# Fitting a minibinder to a GIY-YIG domain

The binder covers a broad target surface: strands bearing tyrosines, helices carrying charged side chains and a tryptophan, and a loop that mixes polar and nonpolar residues. The target is a GIY-YIG domain-containing protein from Bacteria candidate phyla, and the binder is an 89-residue miniprotein.

Target sequence: MYYVYILFSKKDGNLYIGYTNDLKRRLREHKSGQSIATRNRLPLLLIHYESYLKWSDAKRREKFLKGGKGRAEFKIQLQDILRELGYKHL

Starting binder: LNFDFEILPGEEPGHVNVRINLEHEEDGEPVRKRDTMPAEIDEDGNLVIHIGMPESMPNEEDSELTIPKDADEEGIREAIERMIRRLLQ

In silico complex, binder last:
Amino acid sequence: MYYVYILFSKKDGNLYIGYTNDLKRRLREHKSGQSIATRNRLPLLLIHYESYLKWSDAKRREKFLKGGKGRAEFKIQLQDILRELGYKHL
Amino acid sequence: LNFDFEILPGEEPGHVNVRINLEHEEDGEPVRKRDTMPAEIDEDGNLVIHIGMPESMPNEEDSELTIPKDADEEGIREAIERMIRRLLQ
């Protein structure tokens, strides 16, 4: 099982999009500052994840969400949690 | 820069994880990081490491590191080291 996930940084008010084969481990790495890319953006909150049986489908989805159309989609999909958190790019 | 890395096999062909064990200093304090990054062997045989995408920098193409299939272990290490130094900035 492969996961695409979206984190919200309470420190900078921006998002991070990634994928993993082990969501629990990856979230621990992010939240404990073990991820080199997100170490300076704590605290991080998981606001969305999706699961796929094939890693290639998960990768295709992650790539889509990183693009302009994918970002427009999840801003509508997640509008309530993003508004609650004060996400600045709505 | 003091690190090692391991390429860990995944459950499906073409999927791997790259585990980085890094020792460095932050604010004068020694720190250790164990970062397990998702990666793949693409259709051309290259190793592609997924860094993820911070939204605040949407024009960055550096959400992935591609290492050519013909790179030896030292070439792989050099590419990962360059990535780590960029991320530590």

All structures and effects here are computed rather than measured, with each outcome resting on how a structure prediction model scores the interface. Every change is made to the incumbent, the best design so far, and compared with it.

## 1. I20V

What happens when I20V shortens a side chain in the binder's second strand?

Result: The design scores level with the incumbent, so the starting sequence stays. Isoleucine only grazes target I36, and valine does the same. The missing carbon seems to contribute little to the interface.

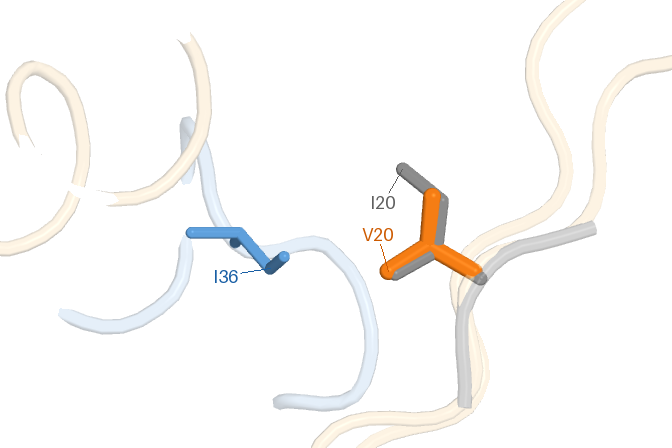
Binder change I20V beside target I36, with the old side chain in gray, the new one in orange and the target in blue. In every panel, a dashed line is a polar contact in that particular model; the text counts only contacts that most of the models share.

## 2. E26W

How does E26W fare, putting a large aromatic ring in the second strand?

Result: It scores below the incumbent and is dropped. Glutamate forms a salt bridge with R39 in the target loop, whereas tryptophan simply rests against that arginine. Among other shifts, binder E12 and N17 lose their hydrogen bonds to target Y2 and N21. Charge pairing probably suits this spot better than bulk, though the distant losses may contribute.

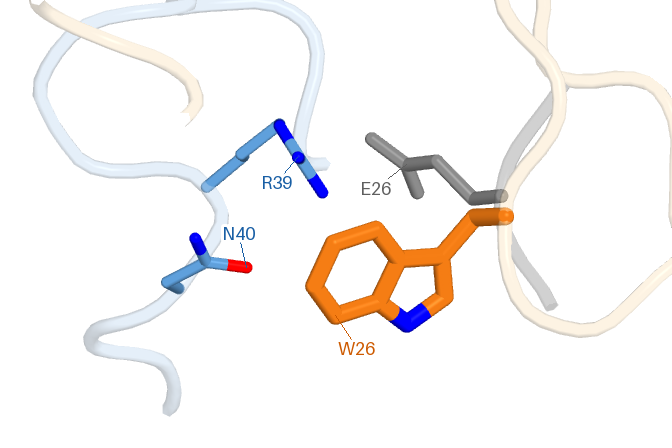
E26W on the binder, with target R39 and N40.

## 3. L87E

What does L87E do by adding a charge to the binder's helix?

Result: The score falls below the incumbent's, and leucine stays. L87 lies against target I36 and A37, and its backbone hydrogen-bonds to R39. Of these contacts, glutamate keeps only I36. A likely reason for the decline is that a carboxylate, which prefers water, makes a poor cover for nonpolar side chains.

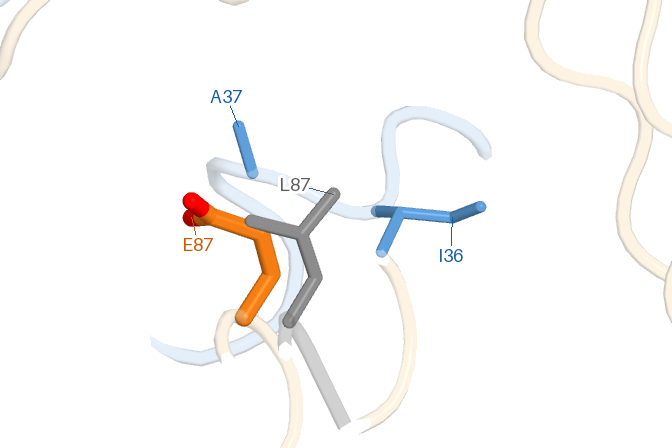
L87E shown with target I36 and A37.

## 4. D35S

In the third strand, D35S trades an acid for a small hydroxyl side chain. What follows?

Result: This design scores far below the incumbent and is discarded. Aspartate forms a salt bridge with target R26, nestles against Q34, S35 and I36, and hydrogen-bonds to the I36 backbone. With serine, the binder cannot be placed reliably, so there are no new contacts to interpret. D35 appears to tie a target helix and loop to the binder, despite the like charge of target E29 nearby.

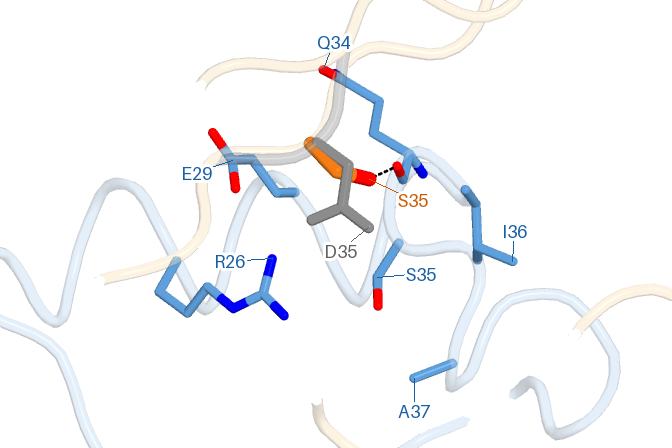
D35S among target R26, E29 and residues Q34 to A37.

## 5. D35T

How does threonine, a common strand residue, perform at the same position in D35T?

Result: It also scores far below the incumbent, which keeps D35. The predicted placement is again uncertain. Threonine is larger than serine but equally neutral, suggesting that a hydroxyl cannot replace the carboxylate that engages target R26 and the I36 backbone.

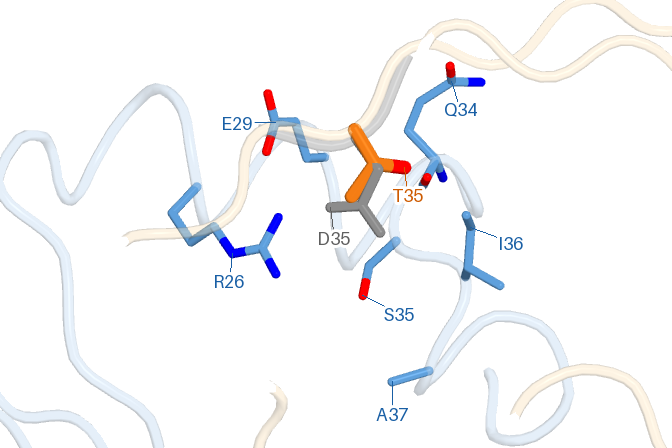
The D35T variant laid onto the earlier design's pose, with target R26, E29 and Q34 to A37.

## 6. E64R

What comes of E64R, a charge reversal in the fifth strand?

Result: The score is about the same, and the change is not kept. Glutamate has no consistent target partner in this incumbent. Arginine sits near the like charge of target K63, and binder E12 loses its hydrogen bond to target Y2, but neither shift carries an evident cost.

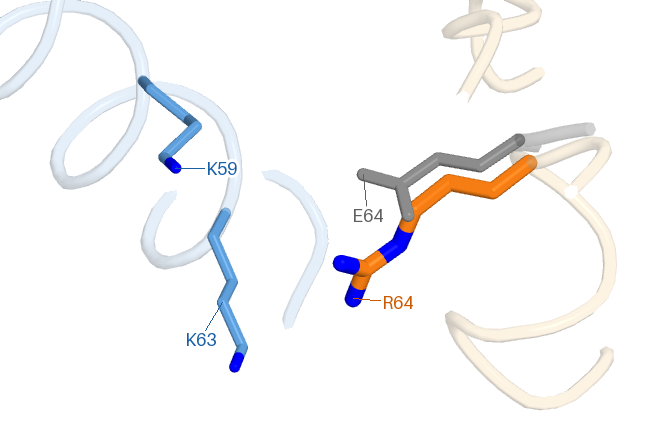
E64R alongside target K59 and K63.

## 7. E40F

E40F replaces a third-strand acid with an aromatic ring. How does it compare?

Result: The design scores above the incumbent and takes its place. Glutamate lies against target W55 and K59, forming a salt bridge with the lysine. Phenylalanine gives up the bridge but still touches both, and its ring plausibly fits the tryptophan and the lysine's hydrocarbon stem better.

Other adjustments may help. The backbone of binder P13 gains a hydrogen bond to target W55, while binder H50 now touches target G18 and hydrogen-bonds to E62. The bond from binder E12 to target Y2 is lost.

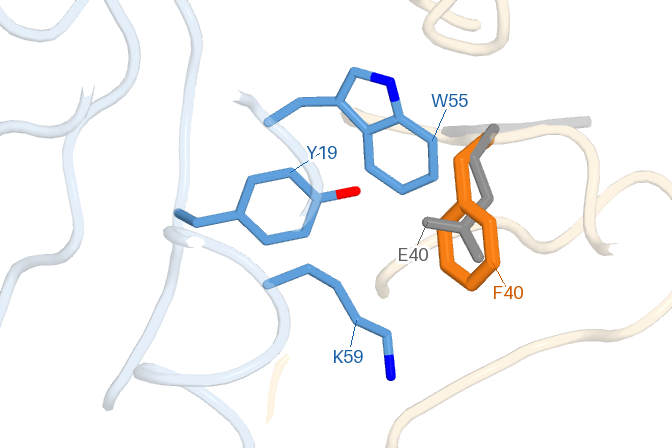
E40F with target Y19, W55 and K59.

## 8. H15F

With F40 in place, what is the effect of H15F in the second strand?

Result: It scores above the incumbent, so H15F/E40F is carried forward. Histidine contacts target Y2, N21 and W55. Phenylalanine retains these and also reaches Y19, while binder P54 gains contact with target R41. A larger, less polar ring probably suits this aromatic patch, where binder F15 and F40 now share target W55.

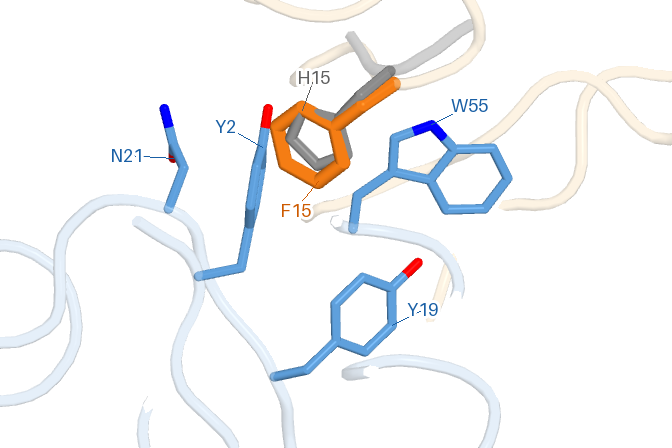
H15F amid target Y2, Y19, N21 and W55.

## 9. K33A

What happens when K33A trims a long side chain from the third strand?

Result: The two designs score about equally, and lysine remains. K33 hydrogen-bonds to the backbone of target G33 and leans on Q34 and R39, while alanine keeps only Q34. The backbone bonds from binder L87 and L88 to target R39 also disappear, so this set of contacts looks dispensable here.

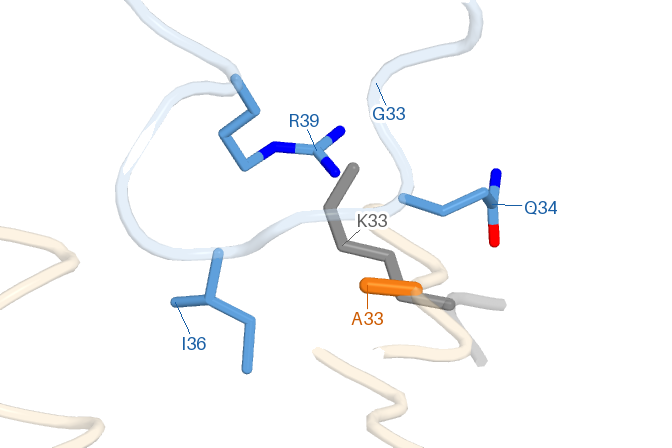
K33A near target G33, Q34, I36 and R39.

## 10. H50D

How does the interface respond to H50D, a new acid in the fourth strand?

Result: Its score is essentially unchanged, and H50 stays. Histidine touches target G18 and Y19 and hydrogen-bonds to E62. Aspartate keeps Y19 and forms a salt bridge with K66, but brings its negative charge close to E62. Among other shifts, binder M53 gains a backbone bond with target I17. Gains and losses may cancel.

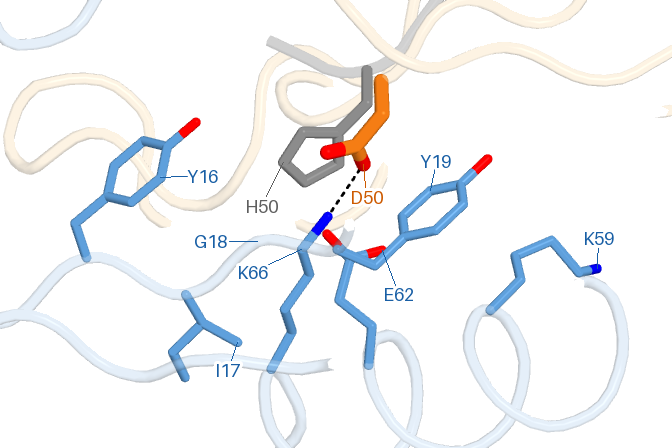
H50D with target Y16 to Y19, K59, E62 and K66.

## 11. E60P

What does E60P do by placing a rigid proline in a binder loop?

Result: It scores on a par with the incumbent and is set aside. Glutamate only brushes target K63, and proline finds no lasting partner. Contact between binder P54 and target R41 is lost without apparent cost. Position 60 seems peripheral.

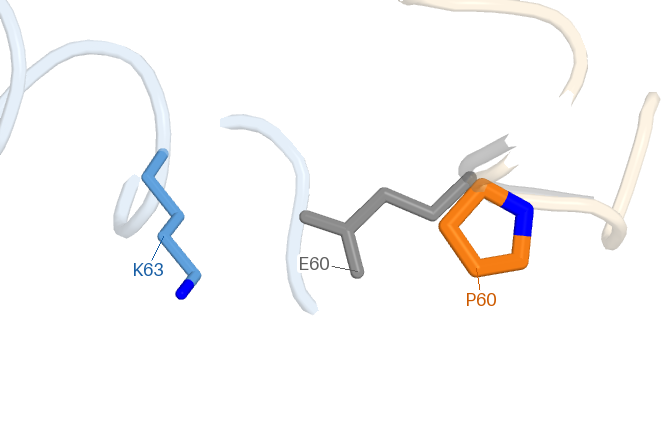
E60P next to target K63.

## 12. D35T

How does D35T fare now that the binder carries H15F/E40F?

Result: Once more it scores far below the incumbent and is rejected. Aspartate still links target R26 to the I36 backbone, while the threonine variant has no dependable predicted placement. The added aromatic rings apparently cannot compensate for losing that link.

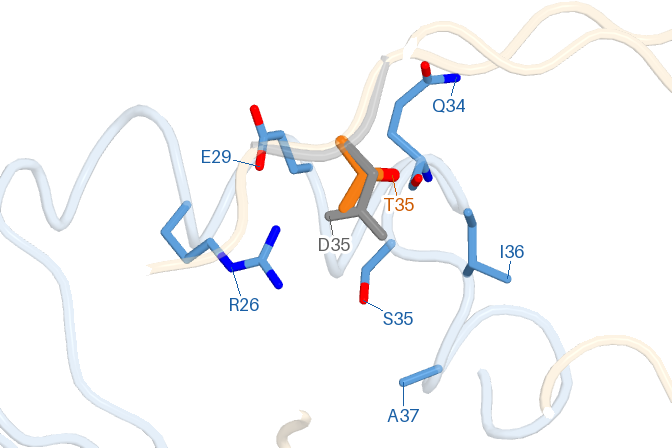
D35T overlaid on the earlier design's pose, with target R26, E29 and Q34 to A37.

## 13. M53Y

M53Y swaps a flexible loop side chain for a ring. Does the score move?

Result: It stays level with the incumbent's, and methionine is retained. M53 makes only glancing contact with target Y16. Tyrosine settles against I17 and K66, while binder P54 loses contact with target R41. Extra local packing thus brings no net predicted gain.

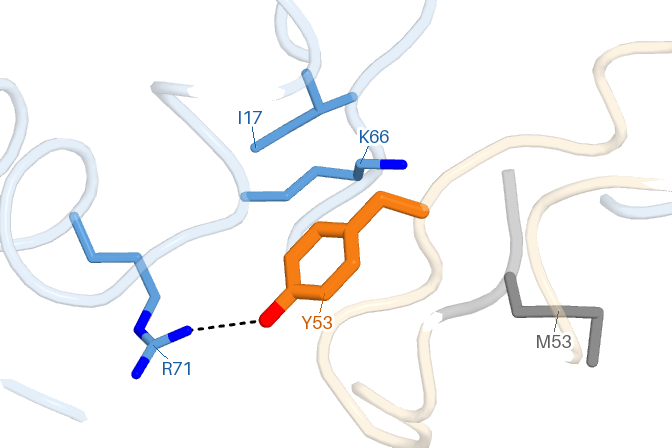
M53Y with target I17, K66 and R71.

## 14. N17F

What follows when N17F adds another aromatic ring to the second strand?

Result: The design scores below the incumbent, so N17 stays. Asparagine hydrogen-bonds to target N21, whereas phenylalanine can only rest against it. Binder E12 regains its bond to target Y2, but the design still falls short. The amide of N21 probably prefers a polar partner, even so close to the aromatic patch.

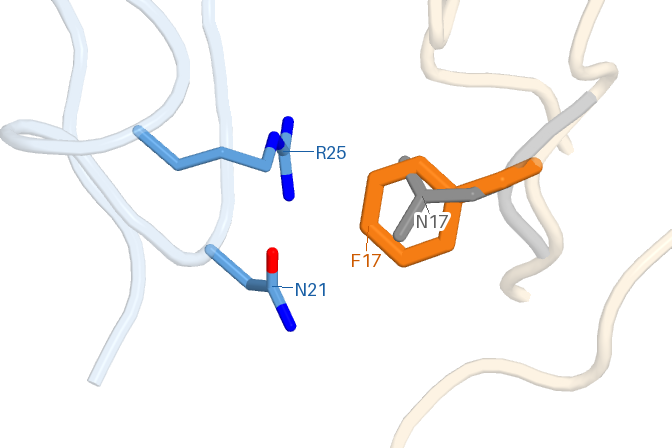
N17F beside target N21 and R25.

## 15. Q89T

Does Q89T, at the binder's C-terminus, make a difference?

Result: It scores about the same and is not adopted. Both glutamine and threonine merely skim target R39, consistent with a minor role for this position. Binder H50 loses its contact with target G18 at no evident cost.

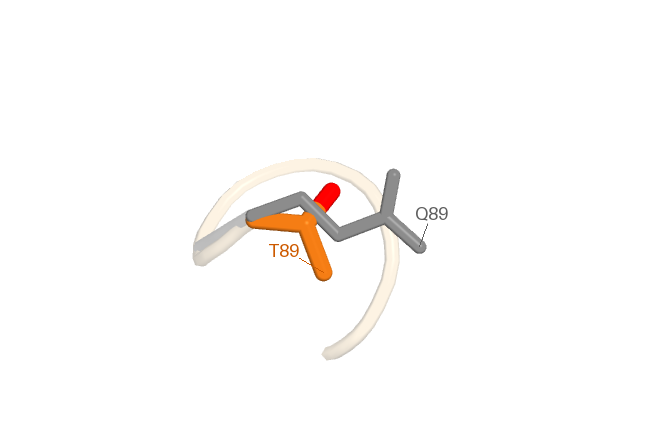
Q89T on the binder, with no target residue close enough to be drawn.

## 16. P13E

What happens when P13E replaces a loop proline with an acid?

Result: The score holds steady, and the incumbent stands. Either residue hydrogen-bonds to target W55 through its backbone, which likely explains why the side chain swap matters so little.

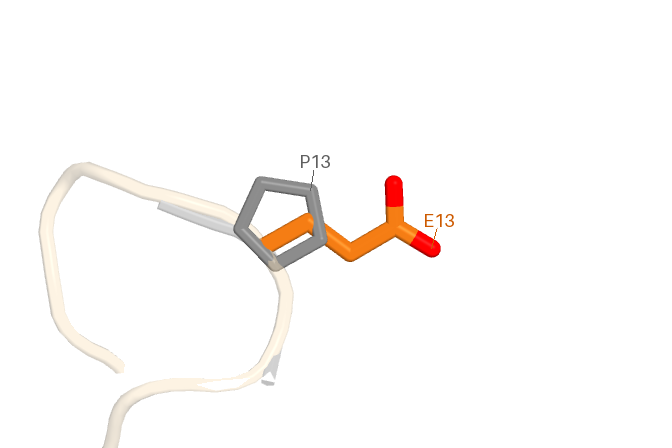
A close-up of P13E, with no target residue near enough to show.

## 17. E55L

How does E55L fare, making a charged binder loop position nonpolar?

Result: This design scores level with the incumbent, and glutamate stays. E55 touches target L15, forms a salt bridge and a backbone hydrogen bond with R71, and hydrogen-bonds to Y87. Leucine keeps L15 and otherwise meets I17, K66 and F74, while binder P54 loses target R41. Nonpolar packing seems to substitute about evenly for the polar network.

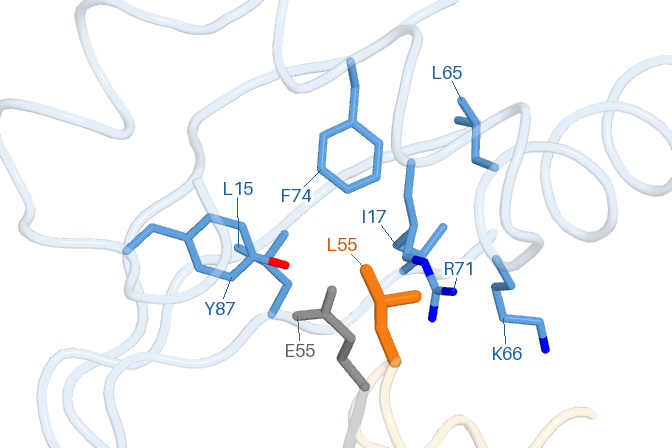
E55L among target L15, I17, L65, K66, R71, F74 and Y87.

## 18. S63E

What is the effect of S63E, which adds a negative charge to a binder loop?

Result: It scores much like the incumbent and is not kept. Serine's hydrogen bond to target K66 becomes a salt bridge. The added attraction may be offset by the cost of taking charged groups out of water and ordering a longer side chain.

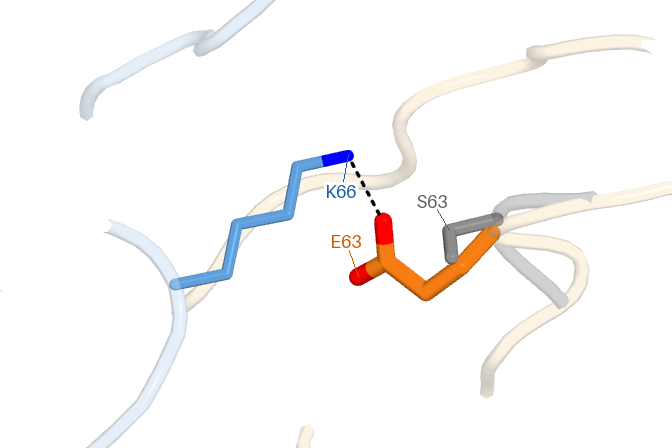
S63E on the binder, next to target K66.

## What this target wants from a binder

The best design is H15F/E40F, which scores far above the start and has a confidently predicted interface.

Final binder: LNFDFEILPGEEPGFVNVRINLEHEEDGEPVRKRDTMPAFIDEDGNLVIHIGMPESMPNEEDSELTIPKDADEEGIREAIERMIRRLLQ

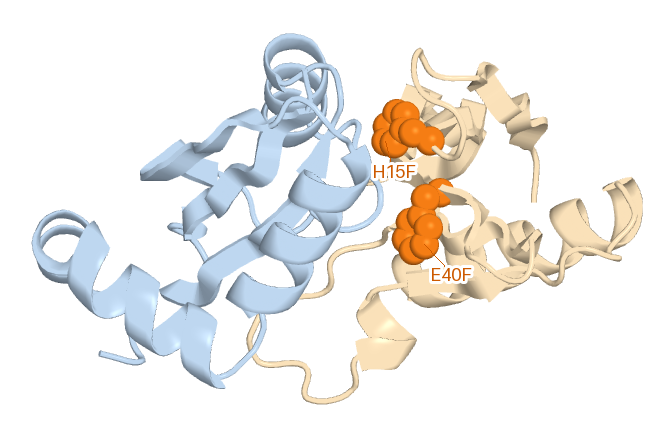
The whole final complex, with the target pale blue, the binder pale orange and the H15F/E40F side chains as orange spheres.

The predictions favor phenylalanine at binder positions 15 and 40, against the target surface formed by Y2, Y19, W55 and K59. Each ring improves the score in its own step, with F15 tested only after F40 is present.

They also favor keeping specific polar partners. Binder D35, which engages target R26 and the I36 backbone, is the most sensitive position tested, and serine or threonine there should be avoided. Binder N17 supplies a hydrogen bond to target N21, and binder E26 a salt bridge to target R39. The aromatic replacement tried at each scores lower, so rings help only in suitable surroundings. At binder position 87, leucine is favored over an acid against target I36 and A37.

Binder positions 13, 20, 33, 50, 53, 55, 60, 63, 64 and 89 each tolerate the one change tried, without a gain. A new salt bridge or extra packing is therefore no guarantee of stronger predicted binding. The favored binder covers the aromatic patch with rings, meets the nonpolar part of the target loop with leucine, and preserves D35, N17 and E26.